Fitting an antibody to the helical surface of Gp20

A helical surface that mixes oily and charged side chains poses a double problem: a binder must cover the hydrocarbon without burying polar groups that lack partners. The site here, on Gp20 from an unclassified Caudoviricetes phage, comprises two helical stretches and the loop between them. Every statement about binding rests on computed assessments of predicted structures, with nothing measured.

Target sequence: MSKVLDYESKRISKGLKLRMERQELKEDIDRLELVYSTMISLHNVCDPHISPIMDDLLTQTRSLRRRLSDVLVKIRKLEEE

Starting antibody Fv: VH: QVQLVQSGAEVKKPGESVKVSCKASGYTFTRYLIHWVRQAPGQGLEWMGWIFPKLGNPQYNEKFKGRVTITADKSTSTAYMELSSLRSEDTAVYYCARERFYGAYWGQGTTVTVSS VL: DIQMTQSPSSLSASVGDRVTITCKASQNIKRWIAWYQQKPGKAPKLLISSAGILASGVPSRFSGSGSGTDFTLTISSLQPEDFATYFCQQFAKKPQTFGQGTKVEIK

Structure prediction before any mutation:
Amino acid sequence: MSKVLDYESKRISKGLKLRMERQELKEDIDRLELVYSTMISLHNVCDPHISPIMDDLLTQTRSLRRRLSDVLVKIRKLEEE
Amino acid sequence: QVQLVQSGAEVKKPGESVKVSCKASGYTFTRYLIHWVRQAPGQGLEWMGWIFPKLGNPQYNEKFKGRVTITADKSTSTAYMELSSLRSEDTAVYYCARERFYGAYWGQGTTVTVSS
Amino acid sequence: DIQMTQSPSSLSASVGDRVTITCKASQNIKRWIAWYQQKPGKAPKLLISSAGILASGVPSRFSGSGSGTDFTLTISSLQPEDFATYFCQQFAKKPQTFGQGTKVEIK
Repeated sequence: MSKVLDYESKRISKGLKLRMERQELKEDIDRLELVYSTMISLHNVCDPHISPIMDDLLTQTRSLRRRLSDVLVKIRKLEEE
Repeated sequence: QVQLVQSGAEVKKPGESVKVSCKASGYTFTRYLIHWVRQAPGQGLEWMGWIFPKLGNPQYNEKFKGRVTITADKSTSTAYMELSSLRSEDTAVYYCARERFYGAYWGQGTTVTVSS
Repeated sequence: DIQMTQSPSSLSASVGDRVTITCKASQNIKRWIAWYQQKPGKAPKLLISSAGILASGVPSRFSGSGSGTDFTLTISSLQPEDFATYFCQQFAKKPQTFGQGTKVEIK
């Protein structure tokens, strides 16, 4: 009885942490996409001073998207039990 | 779900104007550029311009020589493209589109036919 | 304006074939190119952004490569749903411009 309740409590806690991480990653991606939109609206992105910034932005956005994908997989596995 | 829903088909005469709407949903409207792209029958894609709703600063393809006006209404999350002094060669499907970075959401297209 | 020139304009291929489409920019656009798929009566669909980044939900048989002026879209094993027209687009410099398209037809 108590071992079953302890297992379910840990499973619920893990699920909440993953859903929090999912939300934080979505918000960070949205912030980086706002920076992208701003840069595109103000500059030619092939400009030598701008293009390295766009490269860095791309690298960071891709890293966050990979982390989000990983979190989504973990959530699906928990929901399947 | 990100959606862009455009206004319906238009039939116009040369010299008239057309205004196409693009209603956005499923995301924060002010954070992304809205592009306008057209495609004449049997032809490729042509970039008309964009607007960044946060800043309200449209940019235009010079080819249209001030005939195009792109606006955004933040309160309704709707972008508009108006093309004036229509010619028969303006007959096309007009698309609004959000984003290029790693995901693109396109409207369904609006057919504008200009005939005498 | 940056001109984008695609090759070939059309091609015929069989299911399972490897298909290569090229796009040449008239100026250095670094990696700032996207590739689209379009089927009749439908809006374009993004396949590849920034020369080689696969868009969400796009099958891994699609890949992109190149930098500077010469770019390639590759379909490693053509599927029935891949018969469509493909466009490149540069977003390096305004006005943004598209290639003229490559129609991929069943042989």

Numbering runs sequentially along each chain. Antibody residues are marked heavy or light, and unmarked residues belong to the target. Each round mutates the reference, the best design so far.

Round 1 tests light R31M+A92L. Light R31 lies against L58 and near the like charge of R62, while light A92 forms backbone hydrogen bonds with loop residues V45 and C46. Under these mutations, predicted affinity goes down. The methionine contacts R62, but the leucine only grazes V45 and the backbone bonds disappear. A larger side chain may hold the two loops apart.

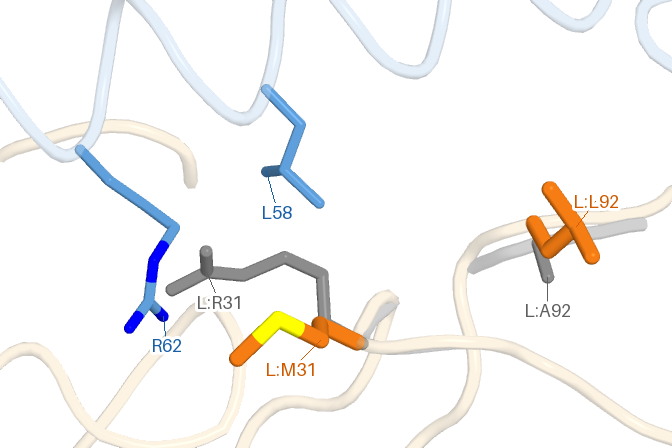
Light R31M+A92L near L58 and R62, with the old binder overlaid on the new pose, old side chains gray, new ones orange and target residues blue. Each close-up shows one of several predicted models, with close polar atoms joined by dashes; some don't hold up in repeat predictions, and the text doesn't count them.

Round 2 tries heavy R31I+F52Y+R100W. Heavy R31 contacts L34 and bonds through its backbone to S37, heavy F52 covers L34, S37, T38 and S41, and heavy R100 brushes Y36. Modelling suggests much poorer binding. No reliable placement emerges, so contacts cannot identify the cause.

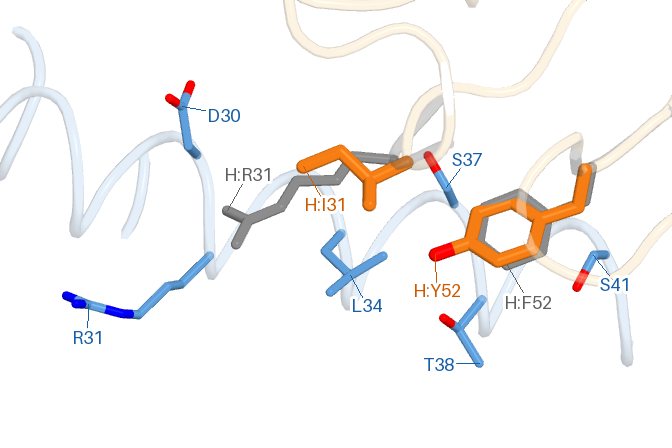
Heavy R31I+F52Y overlaid on the earlier pose near L34, S37, T38 and S41.

Round 3 combines heavy F101H+Y102N with light A92N. In CDR-H3, heavy F101 meets Y36, L57, L58 and T61, and heavy Y102 meets T61 and R65; light A92 holds the target loop. For this variant, computed affinity declines sharply. The complex is too uncertain to inspect, but polar replacements plausibly suit the oily patch between the helices poorly.

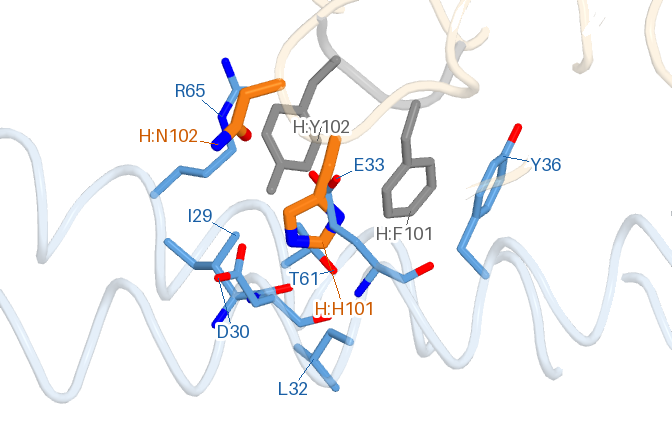
Heavy F101H+Y102N overlaid on the earlier pose near Y36, T61 and R65.

Round 4 pairs heavy F52T with light K94L. Heavy F52 rests on the first helix, and light K94 hydrogen-bonds to H43 and N44. The variant is predicted to engage the target less strongly than the reference. The leucine contacts H43 and bonds to its backbone, but the threonine makes no lasting contact. New salt bridges elsewhere apparently fail to offset the missing ring.

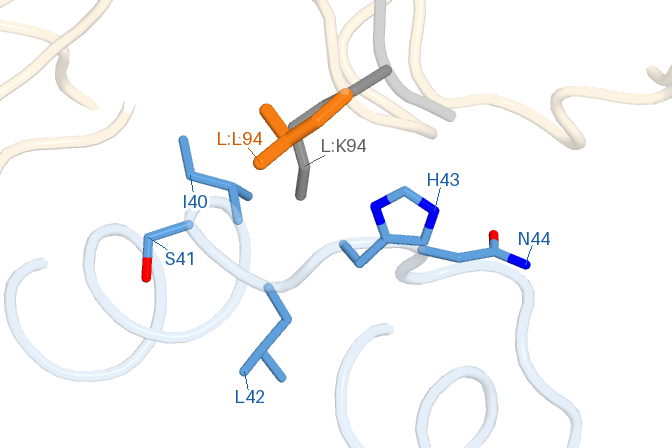
Light K94L beside H43 and N44.

Round 5 introduces light K93H+K94W, where light K93 leans on N44 and light K94 bonds to H43 and N44. The pair is likely, by prediction, detrimental to binding. Neither ring stays in contact, and light W32 loses its hydrogen bond to S51. Rigid rings may follow this loop less easily than flexible lysines.

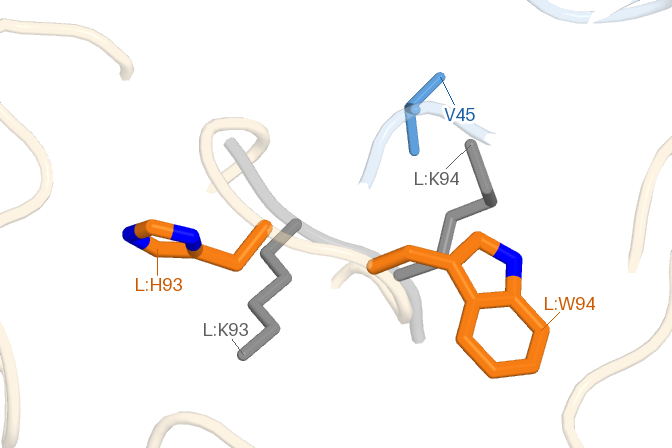
Light K93H+K94W near V45, with the old binder overlaid on the new pose.

Round 6 joins heavy L55V to light K30S. Heavy L55 skims S41, and light K30 lies against S51. Under these mutations, modelled affinity goes down. The valine has no stable contact and the serine only brushes C46 and S51, suggesting a loss of reach.

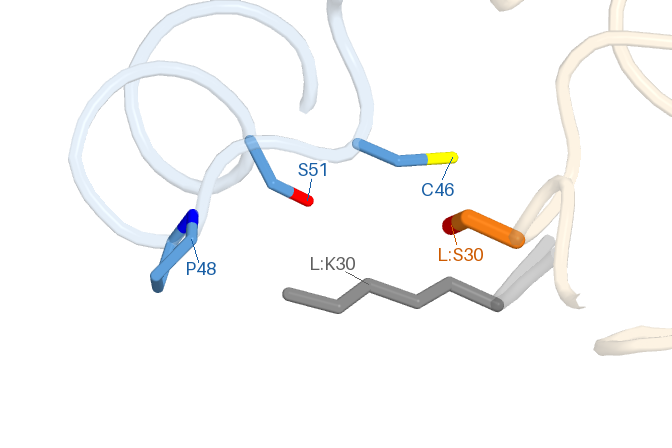
Light K30S near C46, P48 and S51.

Round 7 tests heavy L55W with light S50R, replacing residues in marginal contact with S41 and L58, respectively. The calculation suggests poorer binding. The arginine reaches L58, but the tryptophan finds no steady partner, and heavy R31 and light K30 leave L34 and S51. The extra bulk may disturb the fit.

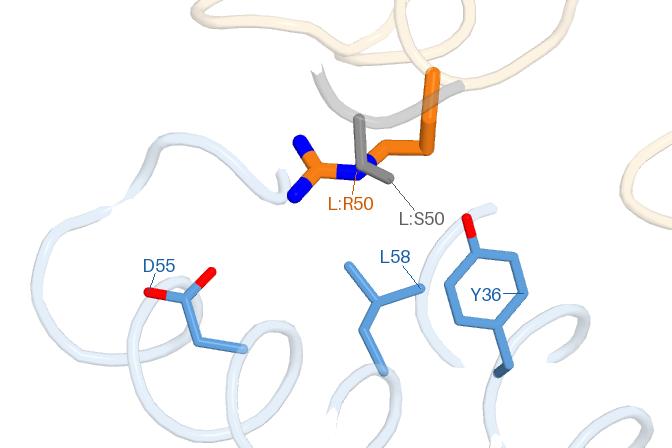
Light S50R near Y36, D55 and L58.

Round 8 tries heavy Y32W+L33F in CDR-H1. Heavy Y32 hydrogen-bonds to E33, and heavy L33 touches I40. For this variant, predicted affinity declines. The tryptophan spreads over E33, L34 and S37, and the phenylalanine over T38, S41 and L42. However, heavy R31 loses its bond to S37 and heavy W50 leaves I40, so the larger rings seem to displace useful contacts. The starting design is still the reference.

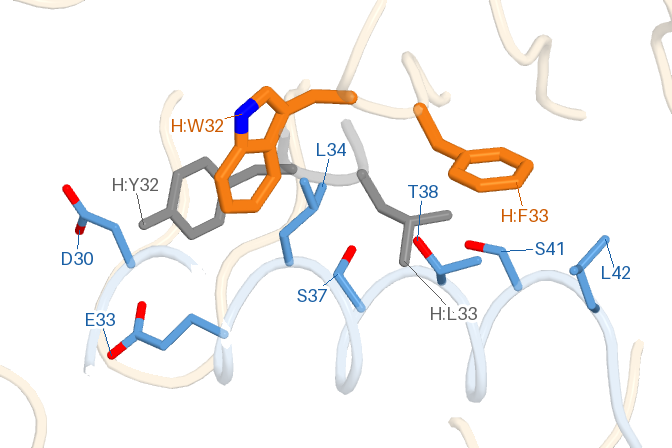
Heavy Y32W+L33F along E33, L34, S37, T38, S41 and L42.

Round 9 combines heavy Y32S+K54N with light A92G. Heavy Y32 bonds to E33, heavy K54 grazes L34, and light A92 bonds to V45 and C46. The variant is predicted to engage the target more strongly and becomes the reference. The serine and asparagine make only faint contacts, while the glycine keeps the backbone bonds. Light K30 and light W32 now touch C46, and light R31 forms a salt bridge with D55. Smaller residues may permit closer seating, although no single mutation can claim the gain.

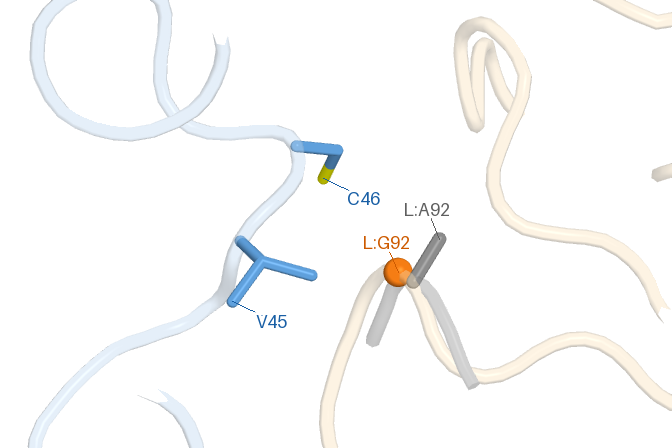
Light A92G beside V45 and C46.

Round 10 introduces heavy R31I+F101I. Heavy R31 now contacts D30, L34 and S37, and heavy F101 contacts E33, Y36 and T61. The pair is predicted to benefit binding and is carried forward. Heavy I31 preserves the arginine's contacts, so a charge seems unnecessary there. Heavy I101 adds L57, L58 and a backbone bond to E33, and heavy Y102 gains a bond to the backbone of L58. Better packing between the helices may contribute.

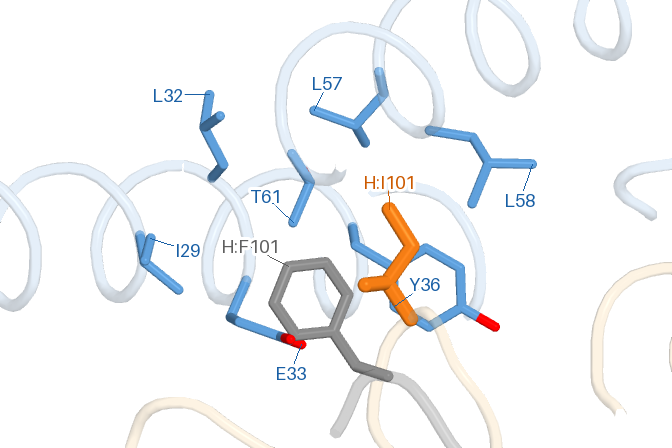
Heavy F101I among E33, Y36, L57, L58 and T61.

Round 11 tests heavy L33I+Y102F with light N28T. Heavy L33 touches I40, heavy Y102 bonds to the backbone of L58 and R62, and light N28 skims C46. Under these mutations, predicted affinity holds roughly steady, and the reference stays. The isoleucine adds S37 and S41, the threonine remains peripheral, and the phenylalanine keeps the tyrosine's packing without its hydrogen bonds. Either the hydroxyl matters little here or the changes cancel.

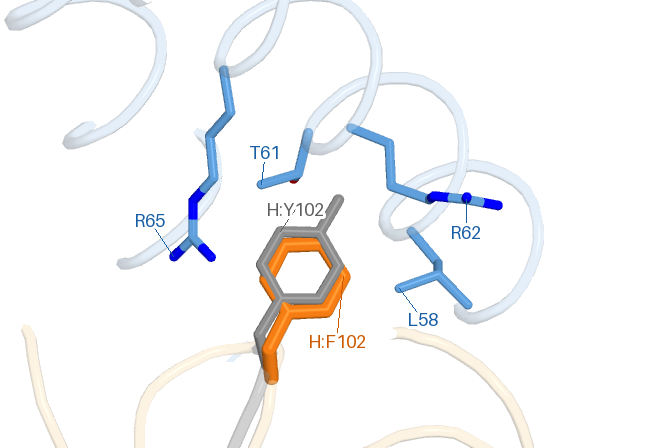
Heavy Y102F against L58, T61, R62 and R65.

Round 12 joins heavy S32Q+L33S to light F91Y. Heavy S32 brushes S37, heavy L33 touches I40, and light F91 sits at the edge of Y36, I40 and V45. Modelling suggests much poorer binding. No dependable arrangement results, though added polarity around the oily I40 is a possible cause.

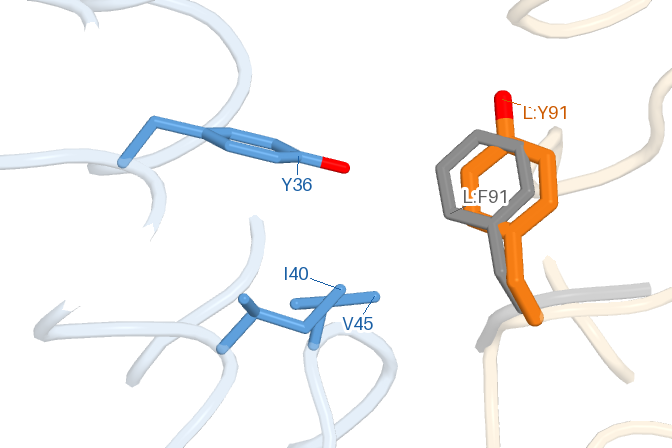
Light F91Y overlaid on the earlier pose near Y36, I40 and V45.

Round 13 combines heavy R100L with light K30E+R31H. Heavy R100 lies near the like charge of R65, light K30 touches S51, and light R31 pairs with D55 and contacts L58. For this variant, computed affinity declines steeply. Its placement is uncertain, but removing positive charge and adding a glutamate near D55 could be costly.

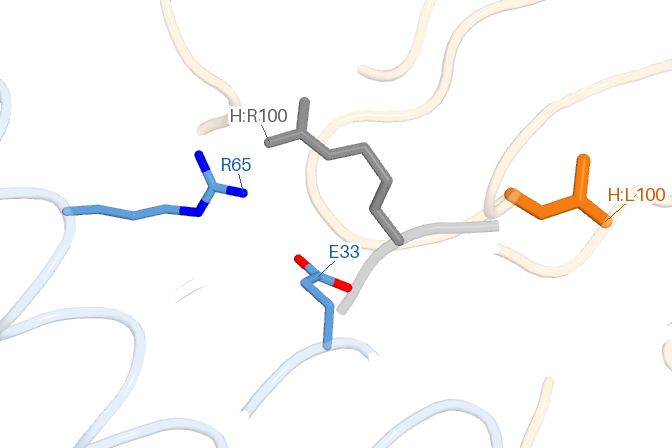
Heavy R100L overlaid on the earlier pose near E33 and R65.

Round 14 revisits heavy F52Y+R100W on the current reference, where heavy F52 covers L34, S37, T38 and S41 and heavy R100 is near R65. The variant is predicted to engage the target far less strongly. The antibody docks differently, with the tyrosine at I53 and D56 and the tryptophan at L34. This pair may also account for round 2, but its members are never separated.

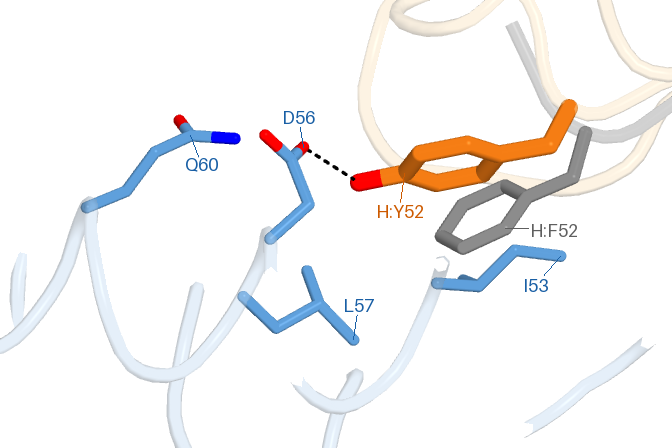
Heavy F52Y near I53 and D56, with the old binder overlaid on the new pose.

Round 15 pairs heavy I31T with light F91Y. Heavy I31 contacts D30, L34 and S37, while light F91 borders Y36, I40 and V45. The pair is expected to be strongly detrimental to binding. The antibody shifts, taking the threonine to H43 and the tyrosine to P52. Since light F91Y also appears in round 12, its hydroxyl is a suspect, though an unproven one.

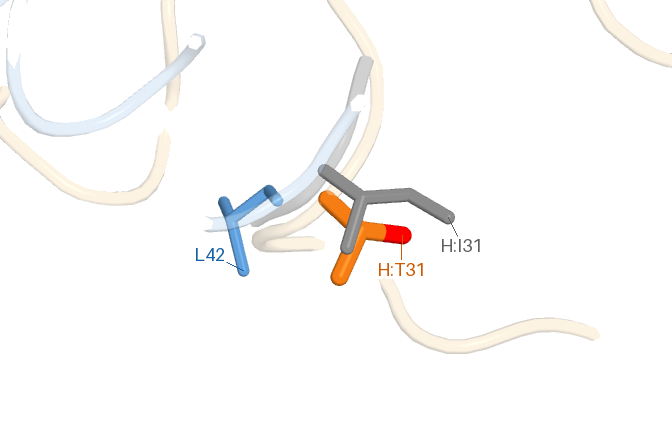
Heavy I31T near L42, with the old binder overlaid on the new pose.

Round 16 tries heavy L55E+I101F. Heavy L55 skims S41, and heavy I101 touches E33, Y36, L57, L58 and T61. Under these mutations, predicted affinity goes up, and both enter the reference. The glutamate makes no persistent contact. The restored phenylalanine reaches I29 and L32, heavy Y102 moves toward Y36 and M54, and heavy S32 bonds to E33. This rearrangement may explain the gain, and it cautions against crediting heavy F101I for round 10.

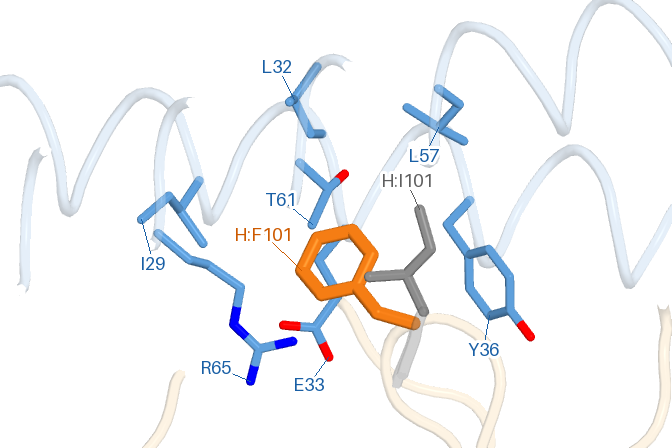
Heavy I101F among I29, L32, E33, Y36 and T61.

Round 17 introduces heavy I31W+F101V+Y102L. Heavy I31 contacts D30, E33, L34 and S37, heavy F101 spans I29 to T61 across the helices, and heavy Y102 meets Y36, M54 and L58. The calculation suggests much poorer binding. The tryptophan lies against D30 and target R31, the valine misses I29 and L32, and the leucine contacts only R62. The smaller CDR-H3 side chains probably underfill the patch.

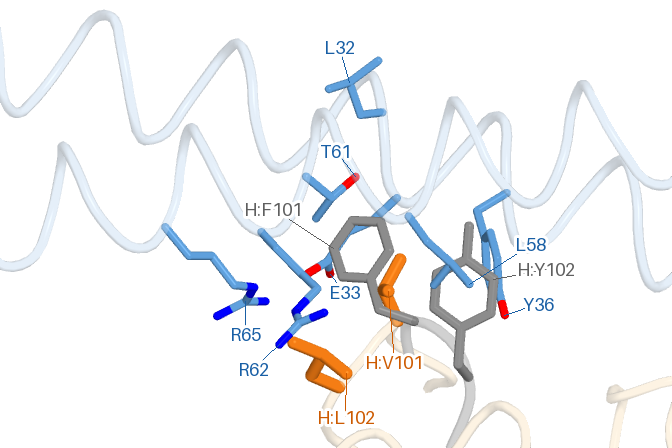
Heavy F101V+Y102L near Y36, L58, T61 and R62.

The best design is that of round 16, carrying heavy R31I+Y32S+K54N+L55E and light A92G. It has a confidently modelled interface and is predicted to bind far better than the start.

Final sequence: VH: QVQLVQSGAEVKKPGESVKVSCKASGYTFTISLIHWVRQAPGQGLEWMGWIFPNEGNPQYNEKFKGRVTITADKSTSTAYMELSSLRSEDTAVYYCARERFYGAYWGQGTTVTVSS VL: DIQMTQSPSSLSASVGDRVTITCKASQNIKRWIAWYQQKPGKAPKLLISSAGILASGVPSRFSGSGSGTDFTLTISSLQPEDFATYFCQQFGKKPQTFGQGTKVEIK

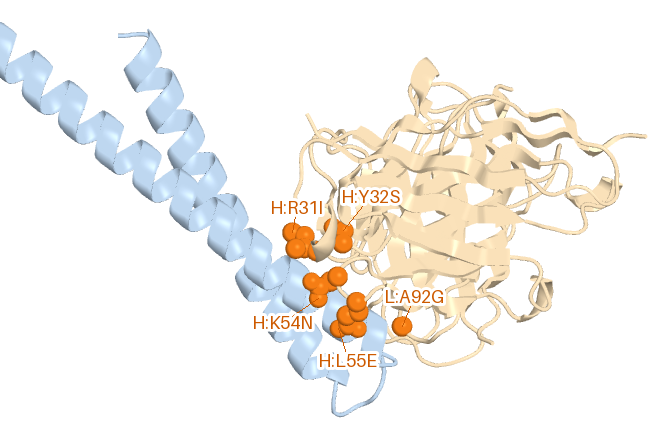
The final complex, with the target pale blue, the binder pale orange and side chains that differ from the start as orange spheres.

The predictions favor hydrophobic coverage of both helices, with the caveat that mutations are always tested in groups. Heavy 101 suits phenylalanine or isoleucine, and heavy 102 an aromatic ring. Along the first helix, they favor isoleucine at heavy 31, a small residue at heavy 32, leucine or isoleucine at heavy 33, and retention of heavy W50 and heavy F52. At the target loop, they favor glycine at light 92 for backbone bonding, supported by light W32 and the lysines at light 30, 93 and 94. Arginines answer the acidic residues, with light R31 at D55 and heavy R98 and heavy R100 at E33.

The predictions disfavor combinations that add bulk at heavy 32 and 33 or light 92 to 94, put polar side chains into the oily patch, add hydroxyls to heavy F52 or light F91, or strip positive charge from around D55.